# Side-chain replacements in a nanobody designed against a redoxin family protein

The target was a redoxin family protein from Actinomycetes.

Target sequence: MSLRAVSTLVAGAVLVLTGCSTGVADGDSEGSEGSTGDGSTGSVATPPETDLAFTAETLDGSPFDGETLAGRPAVLWFWAPWCPTCRAQAPGVSRLAEQYDGQVSVVGVGGLADEGDIRDFAVQVDGPTHLIDEDGEVWRHFGVTAQSTYLVLDADGGVVAEGYLDDHVLADKVEGLVG

Starting nanobody, numbered sequentially along the chain: QVQLVESGGGLVQAGGSLRLSCAASGNILGIDSMGWYRQTPGSQRELVATIIGFGINSAGNTNYVDSVKGRFTISGDNAKNTVYLQMSSLKPEDTAVYYCNLKLHEPKSGDEVDYWGQGTQVTVSS

Predicted starting complex, target first:
């Protein structure tokens, strides 16, 4: 299955721009338009969804199917073994993995180093499911370009947060997803 | 190959506002930070603002030089690999060439490498 095909979908929304600013924008009206999406526009913005169709190798060498993350909240943690910020994040990630075991998938994605260095770091961090991503395929799949990055997903695969988060902010977001 | 493209500079009256953009493209992996520096003739490049970790529902971790705190705001759009510097309450002292910076860590070693844009002129008239 091609995980690579997903990246291109994001560009499709561009056509919406052609809504000539005749709308007053709003609207129209005074110019014929009337149908302005206004106060009672009930459209609920959904979180952007991520593609979970990827595979990876776990710390013990077993295959990991990214689609197994669907159906419950997930935290993906992208780290590198030489990264001081990542080392500082590890205790909080471990605590979340223990606290929400069975309720939230906590997955570490180690990269940007030789496999041995990734494995040496991963064995020191109890709790997360560790993916060994020496070639960066999982990082690229999610478009993650910086170590110390979290990707927080709801049970439907919607992206609740992406980027750096302080320990307390991460914990609060995870608590909100299970509560 | 990494490329950084700045835009948004120009001439503005004191007290006015400008918004700079910096779009990063190419083979980008291992980002430590993105940010803005500025330089006047005869001086060293000065840090203005940095940001790391911006994204959906994450404003990132930001840092500012004291002289711009409260007047400038750095932000980013992860989907476009773009950072912005919103500059308000501009002063003649803010006149400079503003450079976008991308700091990466080389995979494996973790050594820092800097990439720079070509710069955009900001001129604040009194």
């Amino acid at each position: 299955m091609s995980l690579r095909a997903v990246s291109t979908l994001v560009a499709g929304a561009v056509l919406v721009l052609t809504g000539c600013s005749t709308g007053v924008a709003d609207g129209d009206s005074e110019g014929s338009e009337g149908s302005t999406g206004d106060g009672s526009t009930g459209s609920v913005a959904t979180p952007p969804e991520t593609d979970l169709a990827f595979t990876a190798e776990t710390l013990d060498g077993s295959p990991f199917d990214g689609e197994t993350l669907a159906g419950r909240p997930a935290v993906l943690w992208f780290w590198a073994p030489w990264c001081p910020t990542c080392r500082a994040q590890a205790p909080g990630v471990s605590r979340l993995a223990e606290q929400y075991d069975g309720q939230v998938s906590v997955v570490g994605v180690g990269g940007l180093a030789d496999e041995g260095d990734i494995r040496d770091f991963a064995v020191q961090v109890d709790g997360p499911t560790h993916l060994i991503d020496e070639d960066g395929e999982v990082w690229r799949h999610f478009g993650v370009t910086a170590q110390s990055t979290y990707l927080v997903l709801d049970a439907d695969g919607g992206v609740v947060a992406e980027g750096y988060l302080d320990d307390h902010v991460l914990a609060d977001k995870v608590e909100g997803l299970v509560g | 190959q990494v490329q950084l493209v700045e835009s948004g500079g120009g001439l503005v009256q004191a007290g006015g506002s400008l918004r700079l953009s910096c779009a990063a493209s190419g083979n980008i992996l291992g980002i430590d930070s993105m940010g803005w520096y500025r330089q006047t003739p005869g001086s060293q490049r000065e840090l203005v603002a940095t940001i790391i970790g911006f994204g959906i529902n994450s404003a990132g971790n930001t840092n500012y030089v004291d002289s711009v705190k409260g007047r400038f705001t750095i932000s980013g759009d992860n989907a476009k690999n773009t950072v912005y510097l919103q500059m308000s309450s501009l002063k003649p002292e803010d006149t400079a060439v503003y450079y976008c910076n991308l700091k990466l860590h080389e995979p494996k070693s973790g050594d820092e490498v800097d990439y720079w844009g070509q710069g955009t002129q900001v001129t604040v008239s009194s």

All structures and changes in binding were predicted computationally, and none was confirmed by measurement.

## p.Leu29Thr/p.Gly53Tyr/p.Asn57Phe/p.Ser58Asp

In the starting binder, the first incumbent, CDR1 Leu29 lay against target Leu112, Trp139 and Thr145. In CDR2, Gly53 and Ser58 hydrogen-bonded to the target backbone at Tyr164, while Asn57 did so at Val160 and touched Ala161. With these replacements introduced, predicted affinity fell sharply. No reliable pose emerged, and the loss could not be assigned to any one change.

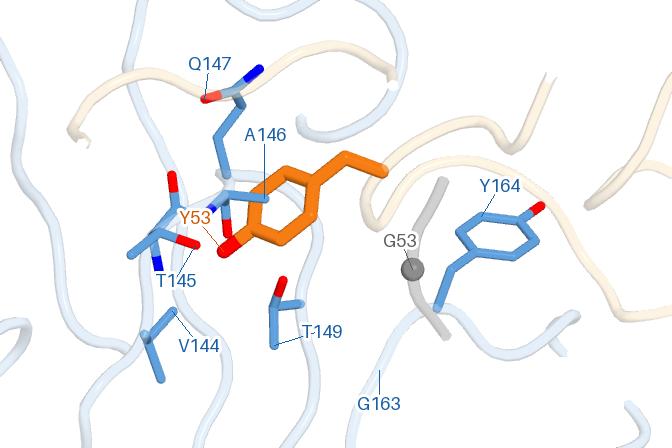
The p.Gly53Tyr replacement is overlaid on the earlier pose near target Gln147 and Tyr164, with the old side chain gray, the new one orange and target residues blue. Only one of the repeated predictions is pictured each time, with dashes for its possible hydrogen bonds; some don't hold up in repeat predictions, and the text doesn't count them.

## p.Asn57Ile/p.Ser58Arg

Binder Asn57 and Ser58 hydrogen-bonded to the backbone of target Val160 and Tyr164, respectively. The mutant bearing isoleucine and arginine was predicted to underperform the incumbent. Its placement was uncertain, but isoleucine cannot form a side-chain hydrogen bond, and arginine may have been too long to substitute for serine.

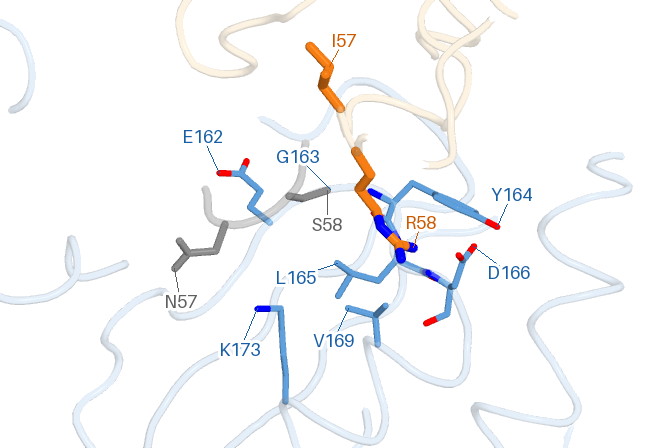
The p.Asn57Ile/p.Ser58Arg replacements are overlaid on the earlier pose near target Glu162, Tyr164 and Asp166.

## p.Leu29Arg/p.Ile31Val/p.Phe54Val/p.Lys108Leu

Binder Leu29 contacted target Leu112, Trp139 and Thr145, Ile31 bonded to target Thr145 and Gln147, and Phe54 grazed target Glu162. CDR3 Lys108 engaged the target loop from Leu112 to Asp114, forming a salt bridge with the latter. The computed result was a severe deterioration in binding, without a dependable pose. Placing a charge against hydrophobic residues and removing the salt bridge were both plausible causes.

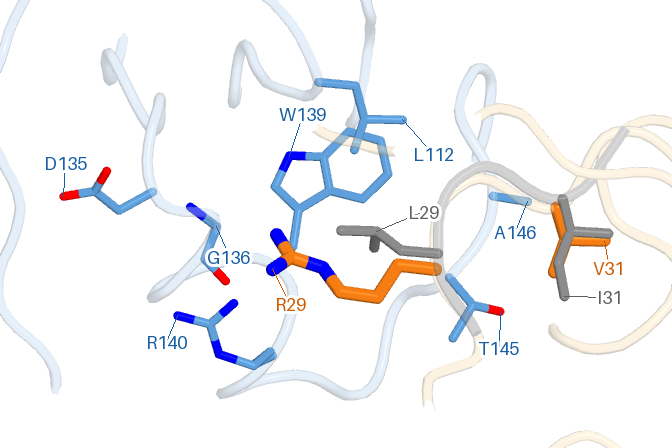
The p.Leu29Arg/p.Ile31Val replacements are overlaid on the earlier pose near target Leu112, Trp139 and Thr145.

## p.Gly110Ser

Gly110, in the binder's CDR3, made only marginal contact with target Trp82. The serine mutant was predicted to be an improved binder and became the incumbent. Ser110 rested against Trp82, suggesting that a small side chain supplied surface that glycine lacked. The pose also shifted: binder Ile52 reached target Ala146, and binder Lys108 traded its bonds to target Leu112 and Asp114 for contact with Glu134.

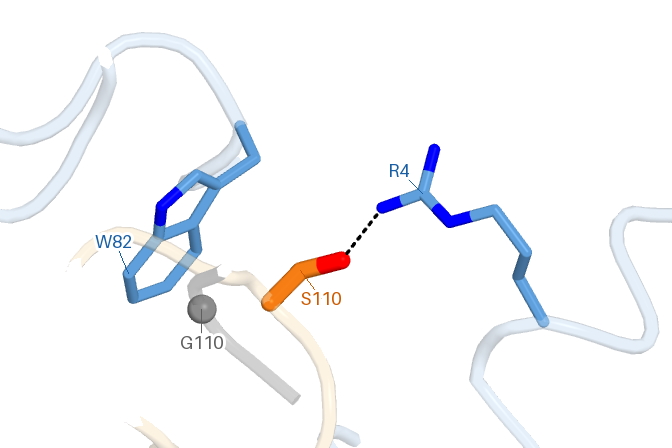
The p.Gly110Ser replacement is shown with target Arg4 and Trp82.

## p.Gly53His

Binder Gly53 formed a main-chain hydrogen bond with target Tyr164. After replacement by histidine, predicted binding deteriorated markedly. His53 lay against target Thr85 and Tyr164, but the hydrogen bond was absent and the binder adopted a different pose. Accommodating the ring may have disturbed the rest of the interface.

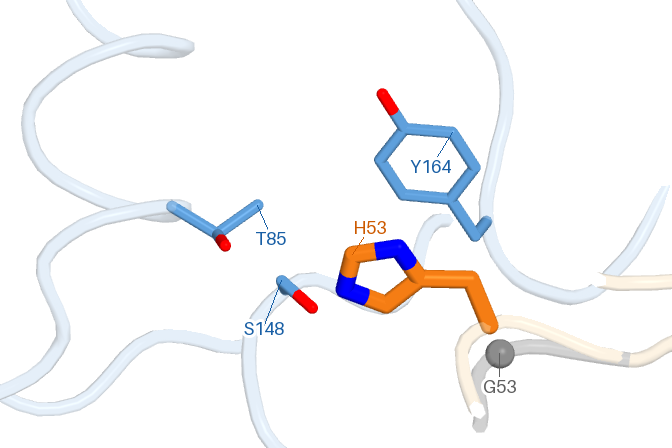
The p.Gly53His replacement is shown with target Thr85, Ser148 and Tyr164.

## p.Asp32Glu/p.Gly53His

CDR1 Asp32 scarcely reached target Gln147, while binder Gly53 bonded to the backbone of target Tyr164. With both replacements introduced, predicted affinity rose, and the pair was carried forward alongside Ser110.

Glu32 hydrogen-bonded to target Gln147, and His53 again met target Thr85 and Tyr164. In the shifted pose, binder Ile28 and Leu29 gained contact with target Thr145 and Arg140, respectively. Only Glu32 distinguished this mutant from the preceding one, so its extra methylene probably provided the reach to secure a pose compatible with histidine. Whether His53 itself added anything remained unresolved.

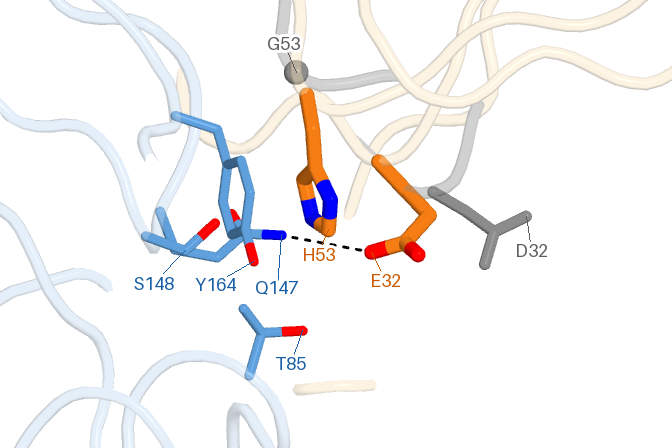
The p.Asp32Glu/p.Gly53His replacements appear beside target Thr85, Gln147 and Tyr164.

## p.Phe54Met/p.His105Pro

Binder Phe54 brushed target Gly163, whereas CDR3 His105 lay against target Trp82 and hydrogen-bonded to Gln147. The mutant was predicted to underperform the incumbent by a wide margin and could not be placed reliably. Proline lacks the imidazole behind those contacts and restricts the backbone, making it the likelier cause, although it was not tested alone.

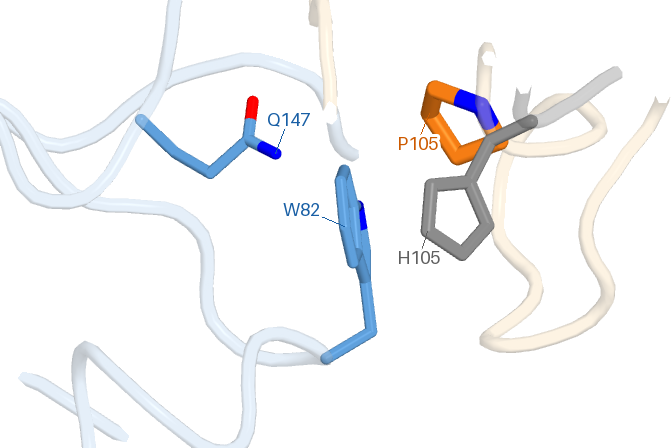
The p.His105Pro replacement is shown with target Trp82 and Gln147.

## p.Gly30Asp

CDR1 Gly30 shared a backbone hydrogen bond with target Thr145. The prediction for aspartate was much weaker binding. No trustworthy pose was obtained, but the close approach of the two backbones may have left little room for a charged side chain.

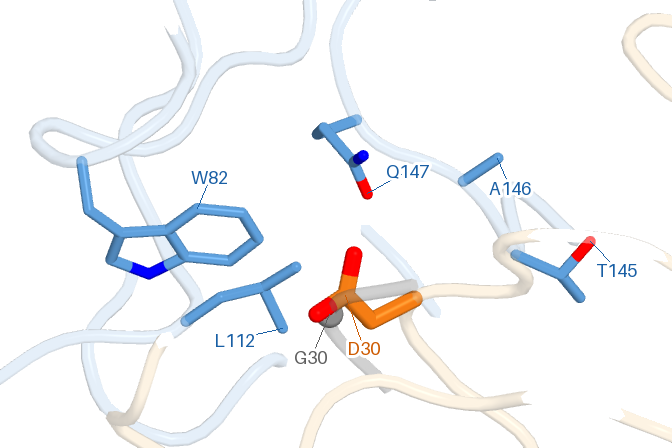
The p.Gly30Asp replacement appears among target Trp82, Leu112 and Thr145.

## p.Ser58Gly

In the incumbent, CDR2 Ser58 only skimmed target Tyr164. The glycine mutant was predicted to be an impaired binder. Gly58 made no persistent contact, and neighboring Ile56 and Asn57 lost their hold on target Glu162 and Ala161. Added loop flexibility may have cost more than was recovered through new contacts, including a hydrogen bond from binder His53 to target Ser148.

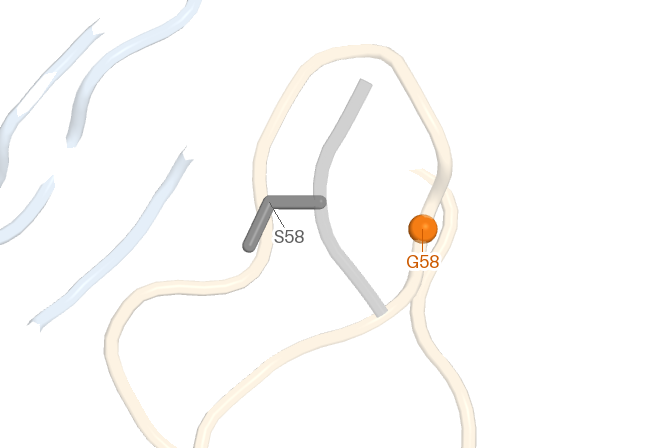
The p.Ser58Gly replacement is shown with no target residue close enough to be drawn.

## p.Leu29Ile/p.Ile56Tyr/p.Ser110Pro/p.Asp114Glu

Binder Leu29 touched target Trp139 and Arg140, Ile56 engaged target Glu162, and Ser110 met target Trp82. The binder's own Asp114, in CDR3, had no stable contact. After these replacements, modelled binding deteriorated.

Ile29 added target Leu112, Tyr56 spread over target Pro47, Pro48, Val159 and Val160, Pro110 retained target Trp82, and Glu114 remained unengaged. However, binder Ile28 and framework Asn81 both lost target Thr145, which may have outweighed the broader packing.

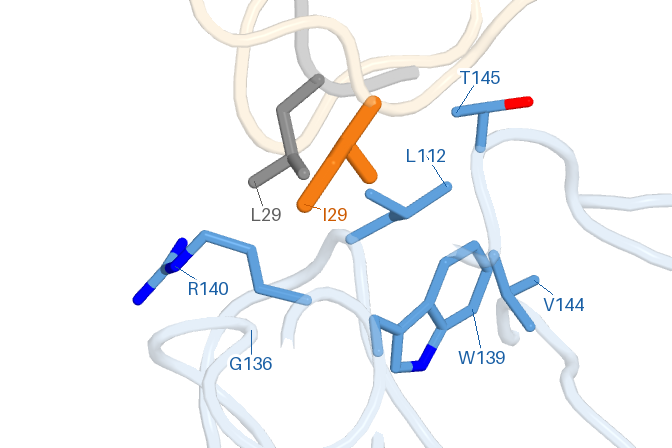
The p.Leu29Ile replacement is shown with target Leu112, Trp139 and Arg140.

## p.Glu32Thr

Binder Glu32 hydrogen-bonded to target Gln147. With threonine introduced, predicted affinity fell steeply. Thr32 hardly reached Gln147, like the original aspartate, supporting the inference that length mattered here. Although binder His53 gained hydrogen bonds in the shifted pose, Asn81 and Ser110 lost their target partners, Thr145 and Trp82.

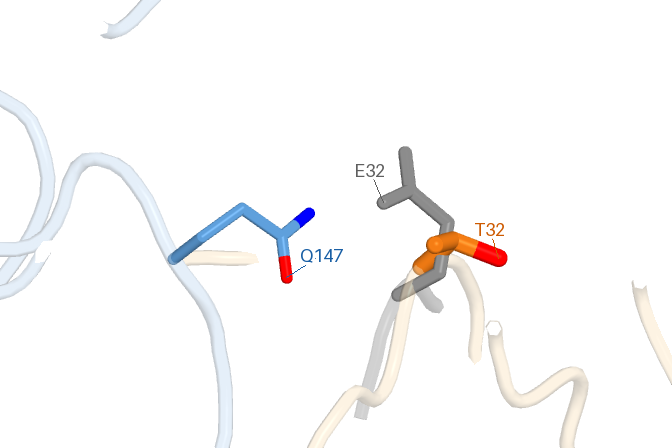
The p.Glu32Thr replacement appears beside target Gln147.

## p.Ser109Val

CDR3 Ser109 lightly touched target Trp82 and Leu112. The binder bearing valine was predicted to perform far below the incumbent and yielded no credible pose. Such slight contacts did not explain the loss, although a β-branched residue might have altered the loop's conformation.

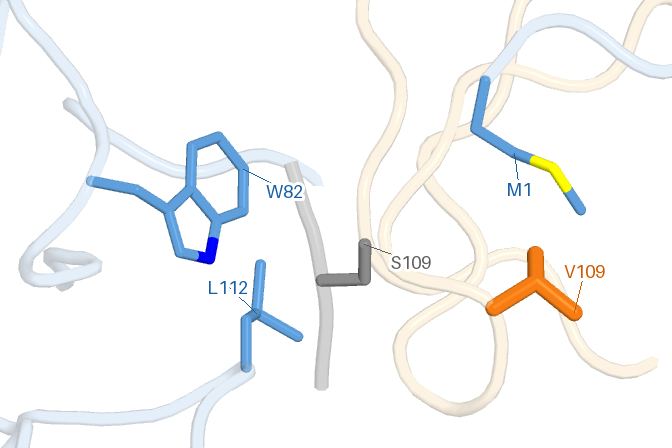
The p.Ser109Val replacement is overlaid on the earlier pose near target Trp82 and Leu112.

## p.His53Ala/p.Ile56Phe/p.His105Lys/p.Lys108Tyr

In CDR2, His53 contacted target Thr85 and Tyr164, and Ile56 engaged target Glu162. In CDR3, His105 met target Trp82 and Gln147, while Lys108 formed salt bridges with target Glu134 and Asp135. The computed outcome was a large loss of binding, with the pose left undetermined. Removing the imidazole rings and the charge at position 108 probably weakened both loops' attachment, but the effects could not be separated.

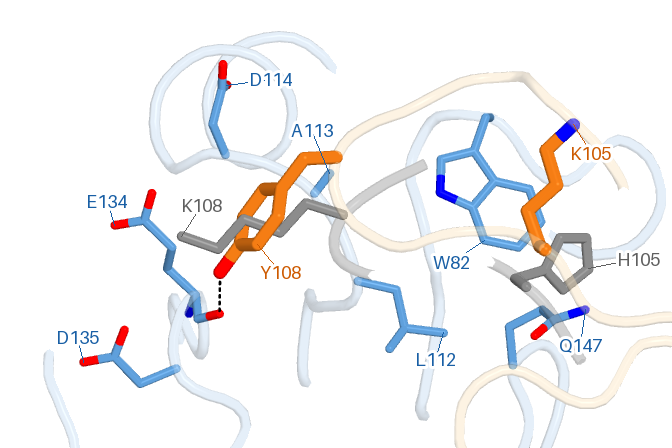
The p.His105Lys/p.Lys108Tyr replacements are shown with target Trp82, Glu134, Asp135 and Gln147.

## p.Ser110Gly

Binder Ser110, which rested against target Trp82, was returned to glycine. The mutant was predicted to be a greatly impaired binder. Gly110 only grazed Trp82, binder Glu32 lost its bond to target Gln147, and binder Lys108 moved from target Glu134 back toward Leu112 and Asp114. This mirrored the earlier movement of Lys108, suggesting that Ser110 helped set the binder's orientation.

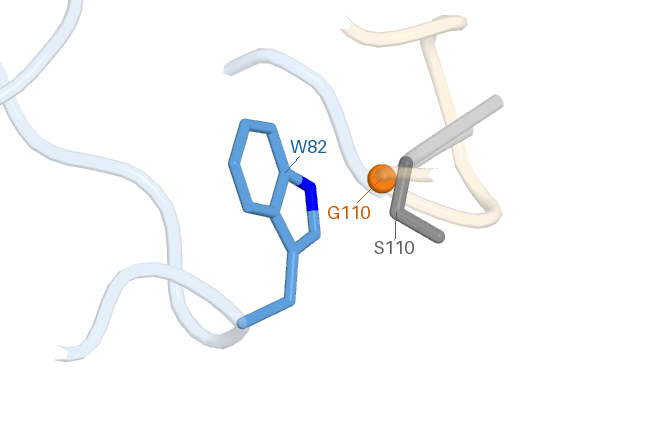
The p.Ser110Gly replacement appears beside target Trp82.

## p.Leu29Phe

Binder Leu29 lay against the target's helical residues Trp139 and Arg140. After replacement by phenylalanine, predicted binding deteriorated substantially. Phe29 kept those contacts and added target Leu112, while binder Ile28 lost target Thr145. The rigid ring may have displaced CDR1, though the contacts did not fully explain so large an effect.

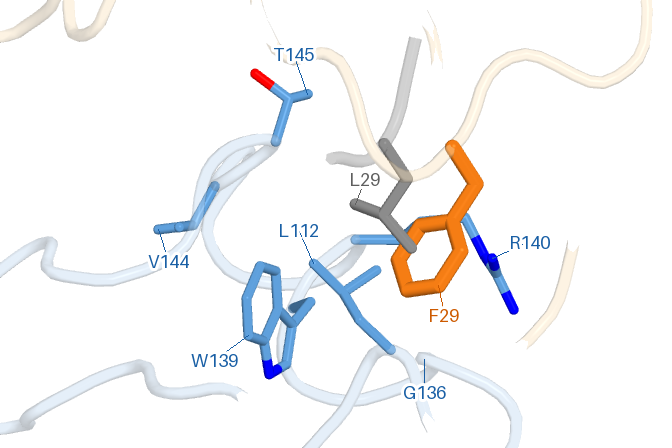
The p.Leu29Phe replacement appears among target Leu112, Trp139, Arg140 and Thr145.

## p.Phe54Ile/p.Ile56Glu/p.Ser58Gly/p.Val113Ile

Binder Phe54 and Ser58 made glancing contacts with target Gly163 and Tyr164, respectively. Ile56 lay against target Glu162 and bonded to its backbone, and CDR3 Val113 had no lasting contact. With these replacements introduced, predicted affinity rose greatly, and the mutant became the incumbent.

Glu56 formed a salt bridge with Lys173 on a target helix, and Ile54 made a main-chain hydrogen bond with target Tyr164. Binder Gly58 and Ile113 were unengaged, and Asn57 lost target Ala161. The charge pair and backbone bond were plausible sources of the gain, but neither was isolated. Gly58 had been unfavorable alone, so its cost was apparently outweighed or absent in the altered loop.

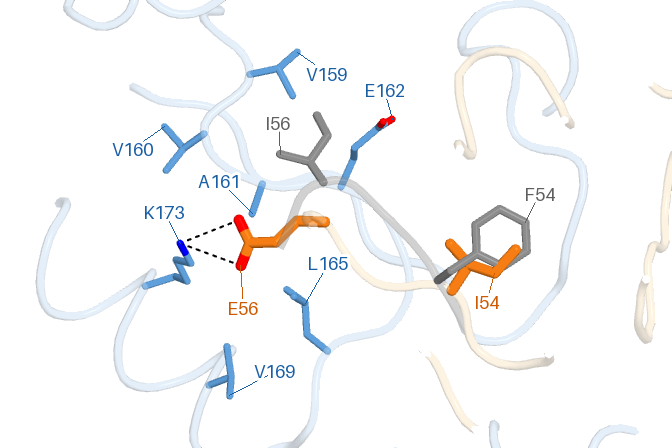
The p.Phe54Ile/p.Ile56Glu replacements are shown with target Glu162, Leu165 and Lys173.

## p.Gly55Tyr/p.His105Asp/p.Ser109Gly/p.Ser110Ala

CDR2 Gly55 brushed target Glu162 and Tyr164. In CDR3, His105 and Ser110 contacted target Trp82, and Ser109 now shared a backbone hydrogen bond with target Leu112. The mutant was predicted to fall far short of the incumbent. Its pose was unresolved, but disruption around Trp82 and added bulk in CDR2 were both possible explanations.

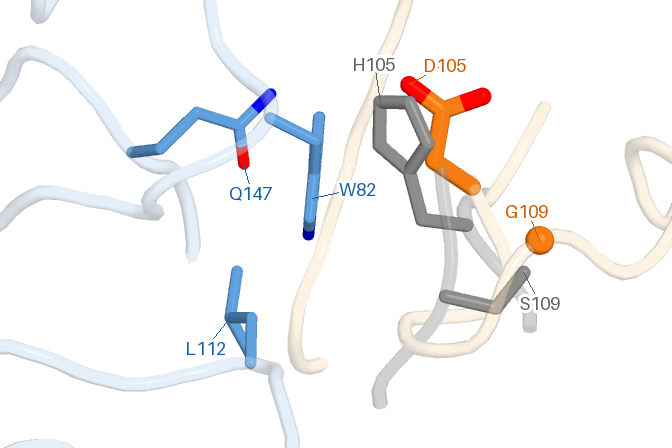
The p.His105Asp/p.Ser109Gly replacements appear beside target Trp82, Leu112 and Gln147.

## p.Leu29Met/p.Glu32Leu

Binder Leu29 contacted target Leu112, Trp139 and Arg140, and Glu32 hydrogen-bonded to target Gln147. The prediction for this pair was much poorer binding. Met29 preserved the leucine's contacts and added target Gly136. Leu32 lay against target Trp82, which binder Ser110 no longer engaged. Loss of the Gln147 bond was a likely cause, consistent with the threonine mutant, although methionine may also have contributed.

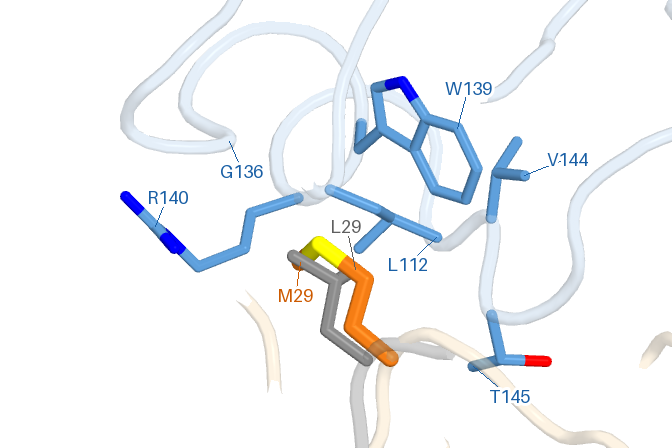
The p.Leu29Met replacement is shown with target Leu112, Gly136, Trp139 and Arg140.

## The final design and the target's preferences

The best design carried p.Asp32Glu/p.Gly53His/p.Phe54Ile/p.Ile56Glu/p.Ser58Gly/p.Gly110Ser/p.Val113Ile and was predicted to bind far better than the starting nanobody, with a confidently modelled interface.

Final sequence: QVQLVESGGGLVQAGGSLRLSCAASGNILGIESMGWYRQTPGSQRELVATIIHIGENGAGNTNYVDSVKGRFTISGDNAKNTVYLQMSSLKPEDTAVYYCNLKLHEPKSSDEIDYWGQGTQVTVSS

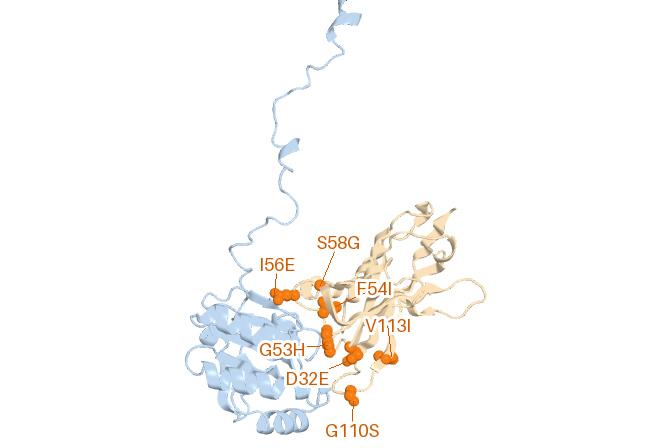
The final complex is shown with the target pale blue, the binder pale orange and side chains differing from the start as orange spheres.

In CDR1, the predictions favored leucine at 29 against target Leu112, Trp139 and Arg140, and a close backbone approach of Gly30 and Ile31 to target Thr145, supported by binder Ile28 and Asn81. Position 32 was best served by glutamate, long and polar enough to bond to target Gln147.

In CDR2, the favored arrangement paired acidic Glu56 with target Lys173 and the Ile54 backbone with target Tyr164, although these arrived together. His53 fitted against target Thr85 and Tyr164 but was favorable only in designs containing Glu32. In CDR3, the predictions favored His105 and a small serine at 110 against target Trp82, serine at 109 beside target Leu112, and positively charged Lys108 facing target Glu134 and Asp135.

Single replacements argued against phenylalanine at binder position 29, aspartate at 30, threonine at 32, valine at 109 and glycine at 110, and against glycine at 58 without accompanying changes. Additional hydrophobic contact was not enough to improve predicted binding when existing contacts with target Thr145 or Gln147 were lost.